# Minibinder mutants against a Kaistella gliding motility-associated protein

The binder covers a surface of β-strands and adjoining loops on its target, a gliding motility-associated C-terminal domain-containing protein from Kaistella sp. Its first strand pairs with a target strand, while its second helix lies across a largely hydrophobic patch with a polar rim. All structures and outcomes here are computed, and none has been tested by experiment.

Target sequence: MDTQLSADTYTFKWFHEGRPQLNDKSSLSLALPGLYKVIVTDQFTGCSTEKEFSTVQSEIFINNVTTNQEYILVEASGTDHPFTYMVDNVIQQNPRFDSVPLGEISVFAINNKKCISQKIVKSISINNVISPNSDGINDFFELKNTVFKNSDFKINIVNRYGTSVHQSIVTDKFKWDGRDAVGRPLPTGTYWYSIYSAEKHKRYTGFILLKNY

Starting binder, 65 residues: QRQEYRAYFVDANGRQRLVPARTPPEAIRLIRRHIRSLREAANGNPDEATERRIRSLRNLIRYLQ

Predicted structure:
Amino acid sequence: MDTQLSADTYTFKWFHEGRPQLNDKSSLSLALPGLYKVIVTDQFTGCSTEKEFSTVQSEIFINNVTTNQEYILVEASGTDHPFTYMVDNVIQQNPRFDSVPLGEISVFAINNKKCISQKIVKSISINNVISPNSDGINDFFELKNTVFKNSDFKINIVNRYGTSVHQSIVTDKFKWDGRDAVGRPLPTGTYWYSIYSAEKHKRYTGFILLKNY
Amino acid sequence: QRQEYRAYFVDANGRQRLVPARTPPEAIRLIRRHIRSLREAANGNPDEATERRIRSLRNLIRYLQ
Repeated sequence: MDTQLSADTYTFKWFHEGRPQLNDKSSLSLALPGLYKVIVTDQFTGCSTEKEFSTVQSEIFINNVTTNQEYILVEASGTDHPFTYMVDNVIQQNPRFDSVPLGEISVFAINNKKCISQKIVKSISINNVISPNSDGINDFFELKNTVFKNSDFKINIVNRYGTSVHQSIVTDKFKWDGRDAVGRPLPTGTYWYSIYSAEKHKRYTGFILLKNY
Repeated sequence: QRQEYRAYFVDANGRQRLVPARTPPEAIRLIRRHIRSLREAANGNPDEATERRIRSLRNLIRYLQ
């Protein structure tokens, strides 16, 4: 706070929360929030005026992070809009991220004064329980995450003996209905997938619970 | 009205920590200290998850500059 008045003509007394400050200059650095007051006295007339002003604390909190295969949604509250959000290396003012990294990720929310809140979340894993019976519910093992878009990822699905039952290139629209390469329904049981990119040196593994009644 | 910075970070133990900062350069210094703490907790050999956290913090520094 700078009064823009000459100390040759005026004297200055600063207060913060009613407490006098040691500063007698025409300006004061406002390091703390709260109520400030300056009393300005004309050295020649002895007349005084005062001004009061307040500062508020700048803050931001991440209240919730929703994650699934399709998006991350960051819910934040605080002061000093607009907010900026960061997930991995993606920075944007839209709180919805459609490029969802898999695994443990750092989420940041940043207000217009550069106050920061961090939350670490685990990205929602691939839905791994399927019952392909054409009821519109869990009919497919699906990969919807945009990390697979325009990539060299390949999937291999194996049975409990390690025998491959499916191999293909992976896209963000990949679906598997629990059938082998010739279209026959596979038995009810547990299957394991490996999704691998040689270019990115990334591998994702997990299991699929197939219920073919 | 004047405002001060506040920053929340997750430490090596997963606890959210408020670290008050008054300027963007001060916030950057505190983020760098946090990166050092993550490396020290990993004895200089952080696993992939910790390396990812460190890269995210470096990207944040770049944004603040």

Each mutant is built on and compared with the baseline, the best design so far. Residues belong to the binder unless marked as the target's.

## p.Arg2Ile/p.Val10Ile/p.Arg22Glu

Loop residue Arg2 rests on target Leu30 and Thr55, and strand residue Val10 on target Gln118 and Ile120; Arg22 has no steady partner. Introduced together, the mutations conserve predicted affinity, and the baseline stays. The new residues only graze the target, suggesting that the old side chains are dispensable.

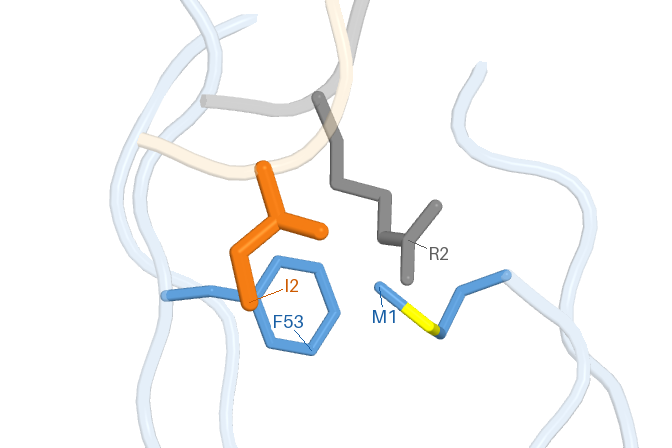
p.Arg2Ile near target Met1 and Phe53 (blue), old side chain gray and new orange, with the old binder overlaid on the new pose. The close-ups each come from a single predicted structure, whose polar contacts are dashed; the description keeps to bonds found in a majority of the models.

## p.Tyr5Val/p.Pro24Trp

Strand residue Tyr5 lies against target Lys113, Lys114 and Cys115; Pro24, in the first helix, brushes that same Lys114. Checked in silico, the pair looks like a wash and is dropped. Val5 loosens its hold while Trp24 meets both target lysines, so loss and gain may cancel.

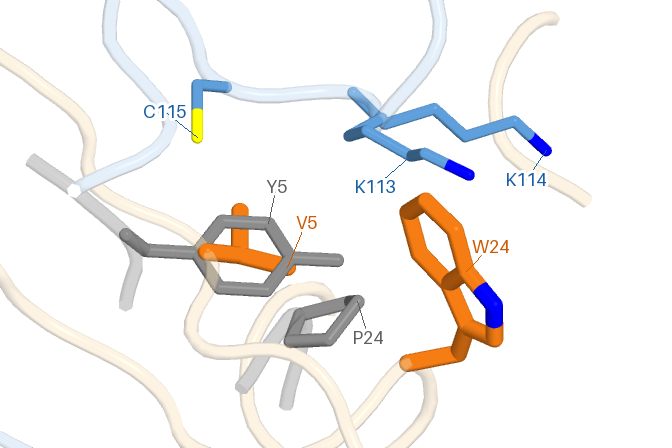
p.Tyr5Val/p.Pro24Trp with target Lys113, Lys114 and Cys115.

## p.Glu4Ile/p.Tyr8Arg/p.Phe9Leu

In the first strand, Glu4 and Phe9 make only light contact, while Tyr8 meets target Phe61 and Ser117. By the model's reckoning, this mutant binds more strongly, and it becomes the baseline. Ile4 nestles against target Ala31, Leu32 and Pro33 and pairs backbones with target Ser58. Arg8 keeps tyrosine's contacts and Leu9 remains peripheral, making Ile4 a plausible but unisolated contributor.

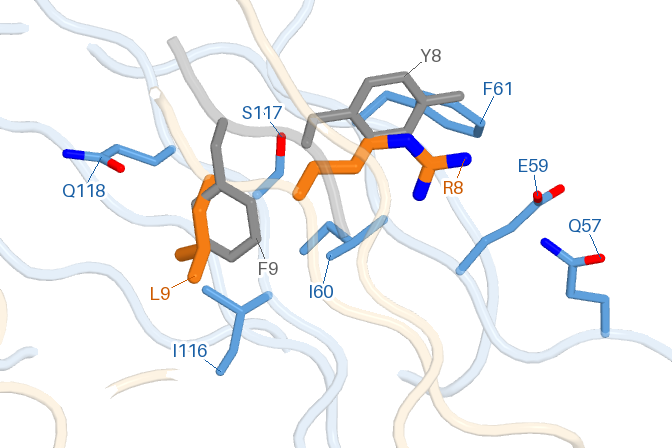
p.Tyr8Arg/p.Phe9Leu with target Phe61, Ile116, Ser117 and Gln118.

## p.Tyr5Trp/p.Arg53Phe

Tyr5 covers target Lys113 through Cys115, and Arg53, in the second helix, leans on target Ile120. Under these mutations, predicted binding is far worse. No reliable complex emerges; the larger indole may fit poorly beside the paired strands.

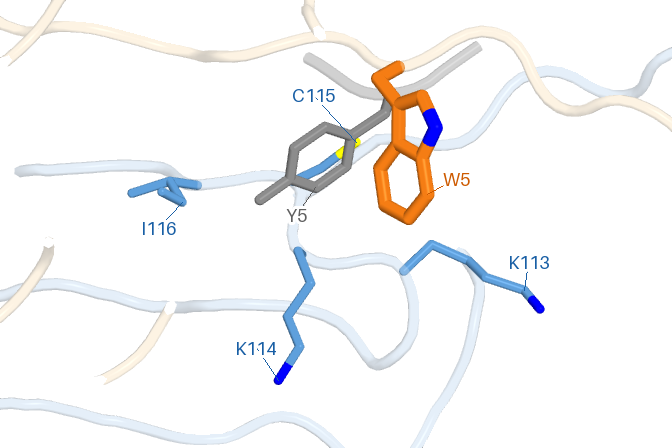
p.Tyr5Trp with target Lys113 through Ile116.

## p.Ile31Val/p.Ser56Gln

Ile31, in the first helix, skims target Ile116; Ser56, in the second, sits on target Phe108. Against the target, this form is predicted to perform worse than the baseline. Val31 keeps the light contact, and Gln56 hydrogen-bonds to target Asp88 and Ser106, but Tyr5 loses its packing against target Lys114. The new bonds may not repay the cost of shedding water.

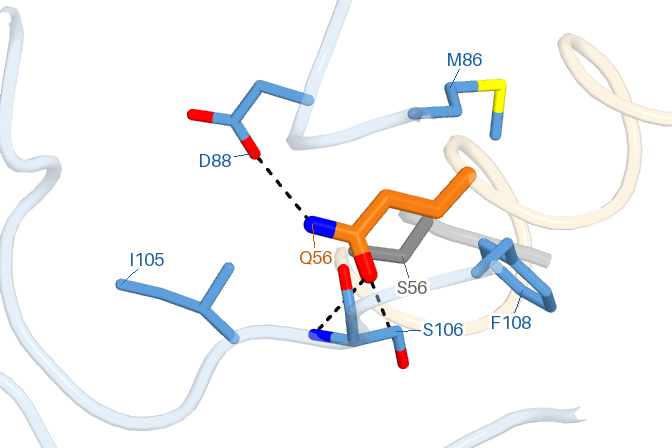
p.Ser56Gln with target Asp88, Ser106 and Phe108.

## p.Val10Trp/p.Arg52Lys/p.Tyr63Ile

Val10 contacts target Gln118 and Ile120. On the second helix, Arg52 forms a salt bridge with target Asp88, and Tyr63 meets target Thr84, Ile91 and Ile110. Introduced into the binder, these mutations severely compromise predicted affinity. With no dependable pose, the damage cannot be apportioned.

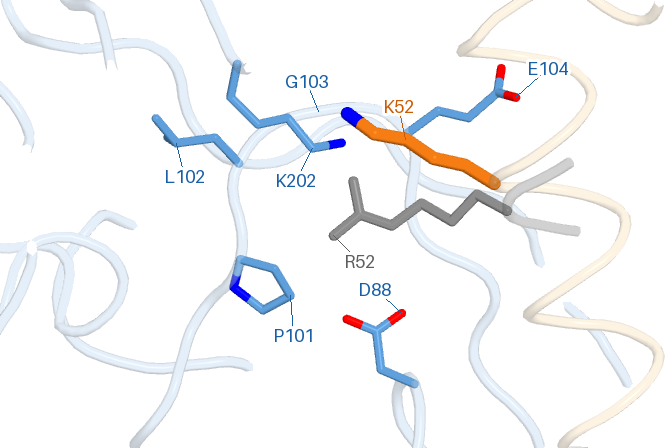
p.Arg52Lys overlaid on the baseline pose, near target Asp88 and Leu102.

## p.Gln1Asn/p.Gln3Val/p.Arg6Pro

Gln1 brushes target Ser54 and Val56, Gln3 hydrogen-bonds to target Asp80, and Arg6 to target Gln57. In silico, the change looks neutral and is not kept. Those side-chain bonds disappear, Asn1 meets target Thr55, and Pro6 retains the backbone bond to target Ile116, which may matter more.

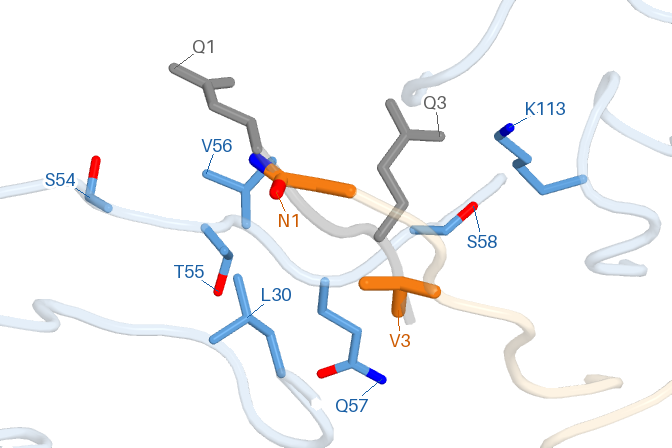
p.Gln1Asn/p.Gln3Val with target Ser54 through Ser58 and Lys113.

## p.Gln1Leu/p.Leu9Ser

Gln1 only skims the target, as does Leu9, near target Ile116 and Gln118. The model rates this mutant a far weaker binder and cannot place it reliably. Lost contacts hardly explain this; Leu9 may support the binder's own fold.

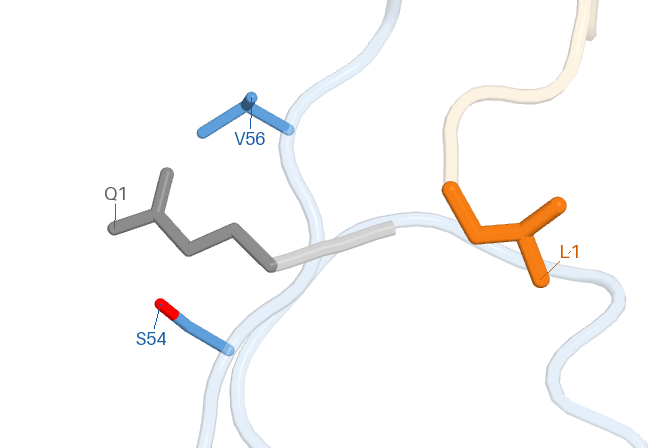
p.Gln1Leu overlaid on the baseline pose, near target Ser54 and Val56.

## p.Val10Tyr/p.Leu60Phe

Val10 adjoins target Gln118 and Ile120, while second-helix Leu60 sits among target Phe108, Ile110 and Ile116. With both made aromatic, computed binding is far worse. The pose is uncertain, and either ring could crowd its site.

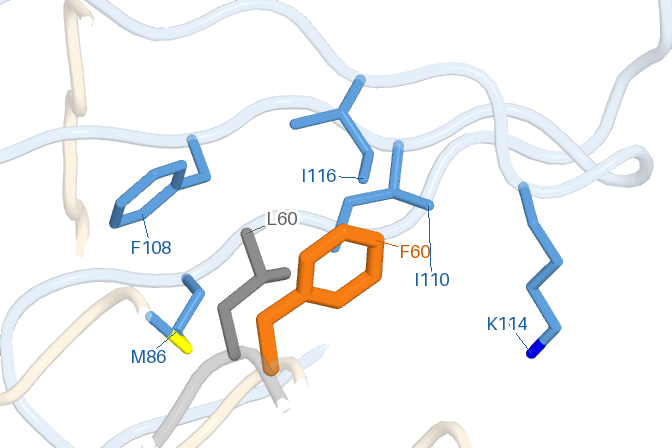
p.Leu60Phe overlaid on the baseline pose, near target Phe108, Ile110 and Ile116.

## p.Pro24Ile/p.Leu57Ile

Pro24 now rests on target Lys114, and second-helix Leu57 on target Phe108. This form performs far better in the prediction and becomes the baseline. Ile24 keeps its partner and Ile57 touches more lightly, so contacts do not explain the gain. Better packing within the binder is one possibility.

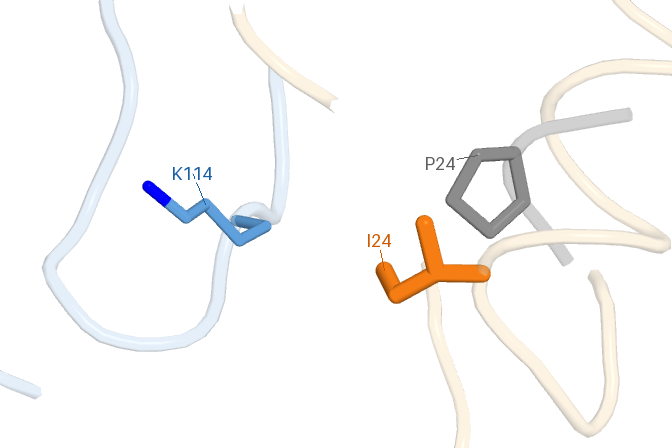
p.Pro24Ile with target Lys114.

## p.Ile4Leu/p.Ala49Ser/p.Tyr63Trp

Ile4 contacts target Ala31, second-helix Ala49 grazes target Glu104, and Tyr63 covers target Ile91 and Ile110. Introducing these mutations sharply reduces expected affinity. No trustworthy pose results, though altered side-chain shape at position 4 or 63 may spoil the fit.

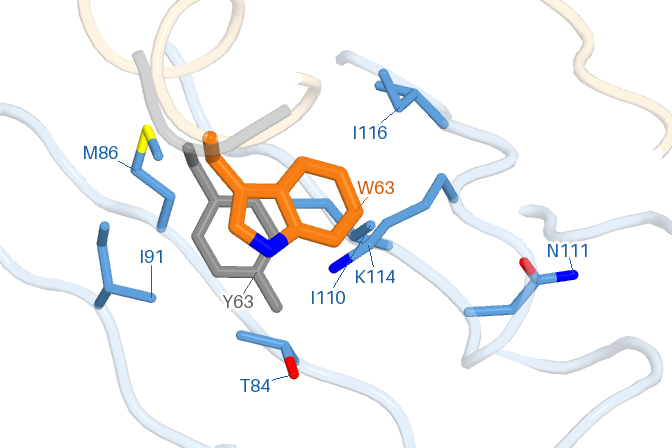
p.Tyr63Trp overlaid on the baseline pose, near target Thr84, Ile91 and Ile110.

## p.Leu9Asn/p.Ile57Glu

Leu9 and Ile57 both lie at the fringe of target Phe108. Checked computationally, the pair looks like a major downgrade, without a credible pose. Polar groups probably suit this hydrophobic neighbourhood poorly.

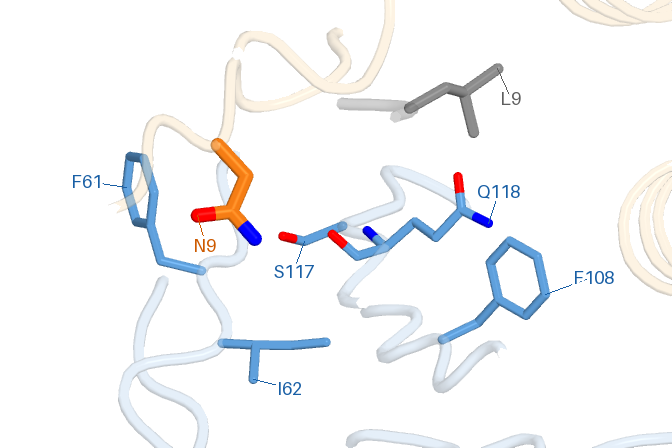
p.Leu9Asn overlaid on the baseline pose, near target Phe108 and Gln118.

## p.Arg8Tyr/p.Ala27Leu

Arg8 forms a salt bridge with target Glu59 and meets target Phe61 and Ser117; first-helix Ala27 has no stable contact. The model reckons this mutant a stronger binder, and it becomes the baseline. Tyr8 keeps target Phe61 and the backbone pairing, while Leu27 just reaches target Lys114 and Ile116. Opposite swaps at position 8 both accompany gains, hinting that the companion mutations matter more.

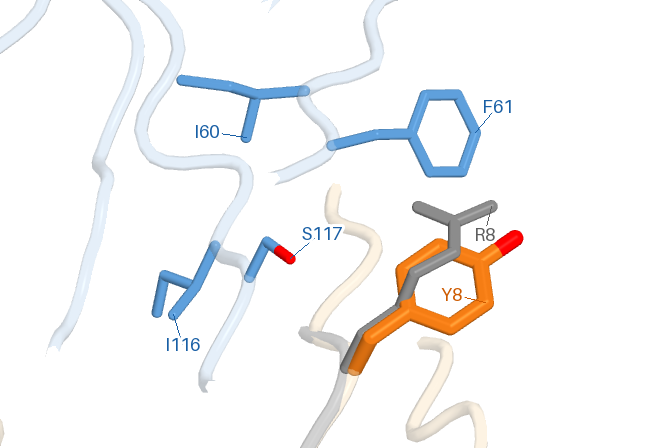
p.Arg8Tyr near target Phe61 and Ser117, with the old binder overlaid on the new pose.

## p.Ala7Ile/p.Leu9Ile/p.Leu64Pro

Strand residue Ala7 and second-helix Leu64 both press on target Ile116, with Leu64 also against target Lys114; Leu9 skims target Phe108 and Gln118. Under these mutations, modelled binding is far worse, and the pose is unresolved. Proline may disrupt the helix end, or Ile7 may crowd the interface.

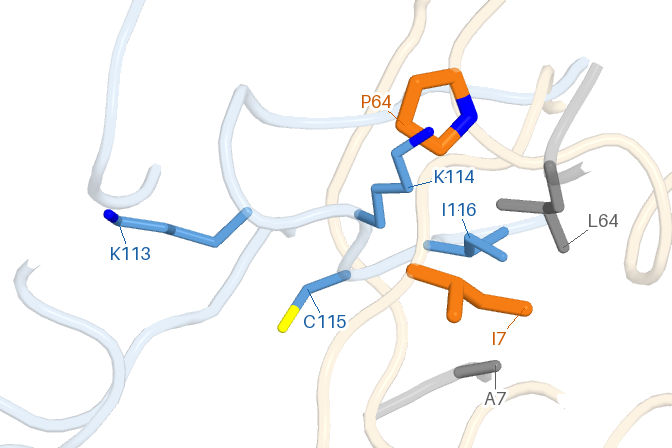
p.Ala7Ile/p.Leu64Pro overlaid on the baseline pose, near target Lys114 and Ile116.

## p.Arg6Pro/p.Gln16Arg

Arg6 lies along target Gln57, and second-strand Gln16 hydrogen-bonds to the backbone of target Gln118. This form is predicted to fall below the baseline. Pro6 meets target Cys115, Arg16 bonds to target Ser117 instead, and Asn59 loses target Asp88 and Asn89. Since Pro6 is tolerated in an earlier mutant, suspicion leans toward Arg16.

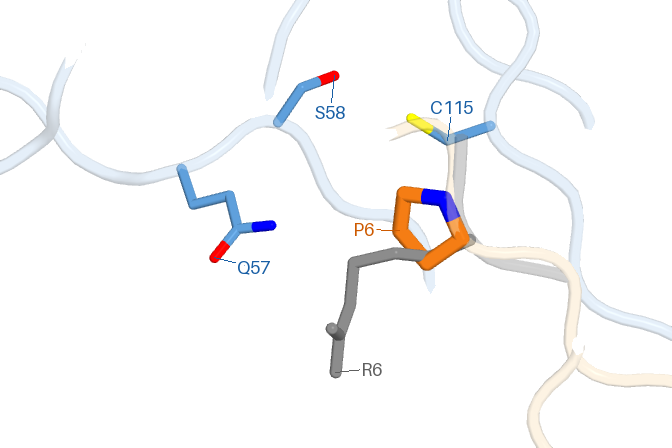
p.Arg6Pro with target Gln57, Ser58 and Cys115.

## p.Arg2Lys/p.Arg6Leu/p.Leu60Phe

Arg2 now lacks a steady partner, Arg6 touches target Gln57, and Leu60 contacts target Phe108, Ile110 and Ile116. Introduced together, the mutations greatly weaken predicted affinity. Lys2 and Leu6 behave like their predecessors, but Phe60 trades target Phe108 for target Met86, and Leu64 loses target Ile116. Both Phe60 mutants fare badly, suggesting that the ring is too bulky.

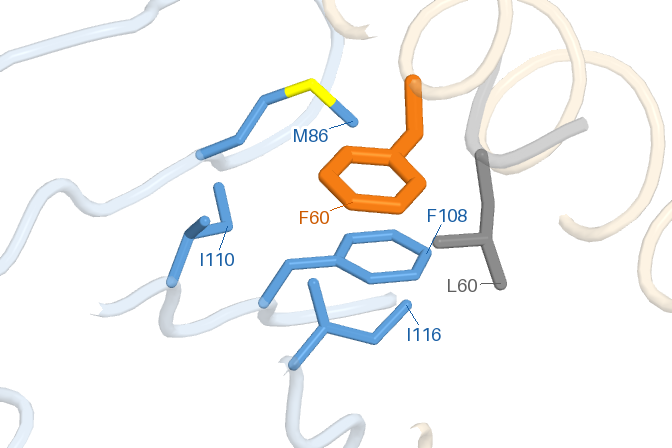
p.Leu60Phe with target Met86, Phe108, Ile110 and Ile116.

## p.Ala7Gln/p.Leu9Tyr/p.Leu64Phe

Ala7 and Leu64 sit against target Ile116, while Leu9 grazes target Phe108 and Gln118. In silico, this looks like a steep downgrade. Phe64 adds target Ile110, but Gln7 and Tyr9 make little or no contact, the binder shifts, and Tyr8 loses its backbone bond to target Ile116. Added bulk may pry the paired strands apart.

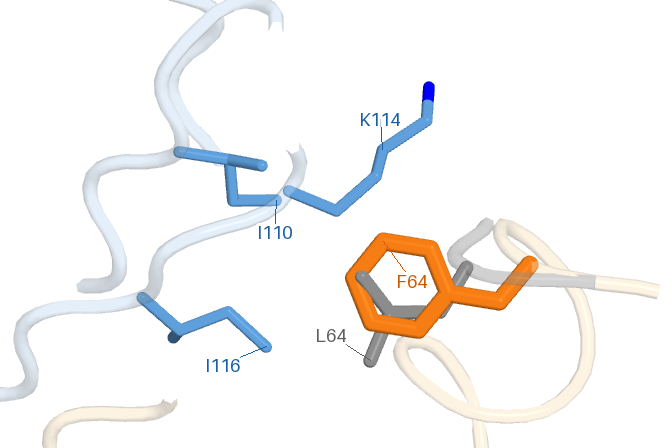
p.Leu64Phe near target Ile110, Lys114 and Ile116, with the old binder overlaid on the new pose.

## p.Gln3Ser/p.Arg53Phe/p.Ile57Met

Gln3 has no lasting contact here, Arg53 leans on target Ile120, and Ile57 brushes target Phe108. By the model's estimate, this mutant is a weaker binder. Ser3 bonds through its backbone to target Gln57, Phe53 adds target Gln118, and Met57 settles onto target Phe108. However, Arg52 loses its salt bridge to target Asp88, which may outweigh these gains.

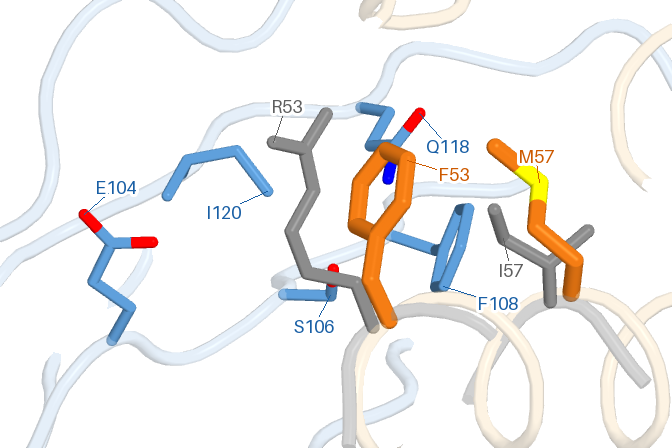
p.Arg53Phe/p.Ile57Met with target Phe108, Gln118 and Ile120.

## p.Glu4Ile/p.Phe9Leu/p.Pro24Ile/p.Ala27Leu/p.Leu57Ile

The best design carries these mutations, with position 8 back at tyrosine. It has a confidently modelled interface and is predicted to bind far better than the start.

Final sequence: QRQIYRAYLVDANGRQRLVPARTIPELIRLIRRHIRSLREAANGNPDEATERRIRSIRNLIRYLQ

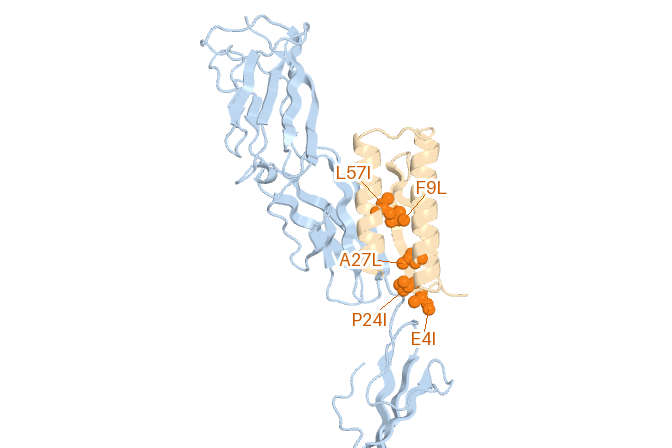
The final complex, target pale blue and binder pale orange, with side chains that differ from the start as orange spheres.

## What the target wants

The predictions favor an intact strand pairing, with binder positions 6, 8 and 10 bonding through their backbones to target Ile116 and Gln118. Around it, they favor small Ala7, Tyr5 against target Lys113 and Lys114, tyrosine or arginine at 8 against target Phe61, valine or isoleucine at 10, and Gln16 as a hydrogen-bond partner.

On the second helix, Leu60, Tyr63 and Leu64 cover the hydrophobic patch around target Phe108, Ile110 and Ile116, while Arg52 and Asn59 engage target Asp88 and Arg53 rests on target Ile120. Aliphatic residues at 4, 9, 24, 27 and 57 accompany the predicted gains, although none is tested alone.

The predictions argue against phenylalanine at 53 or 60, bulk at 7, aromatics at 10, glutamate at 57, and further changes to Leu9, Tyr63 or Leu64. These warnings also come from combined mutations. Extra contacts appear to be poor compensation when the strand pairing or the Arg52 salt bridge is lost.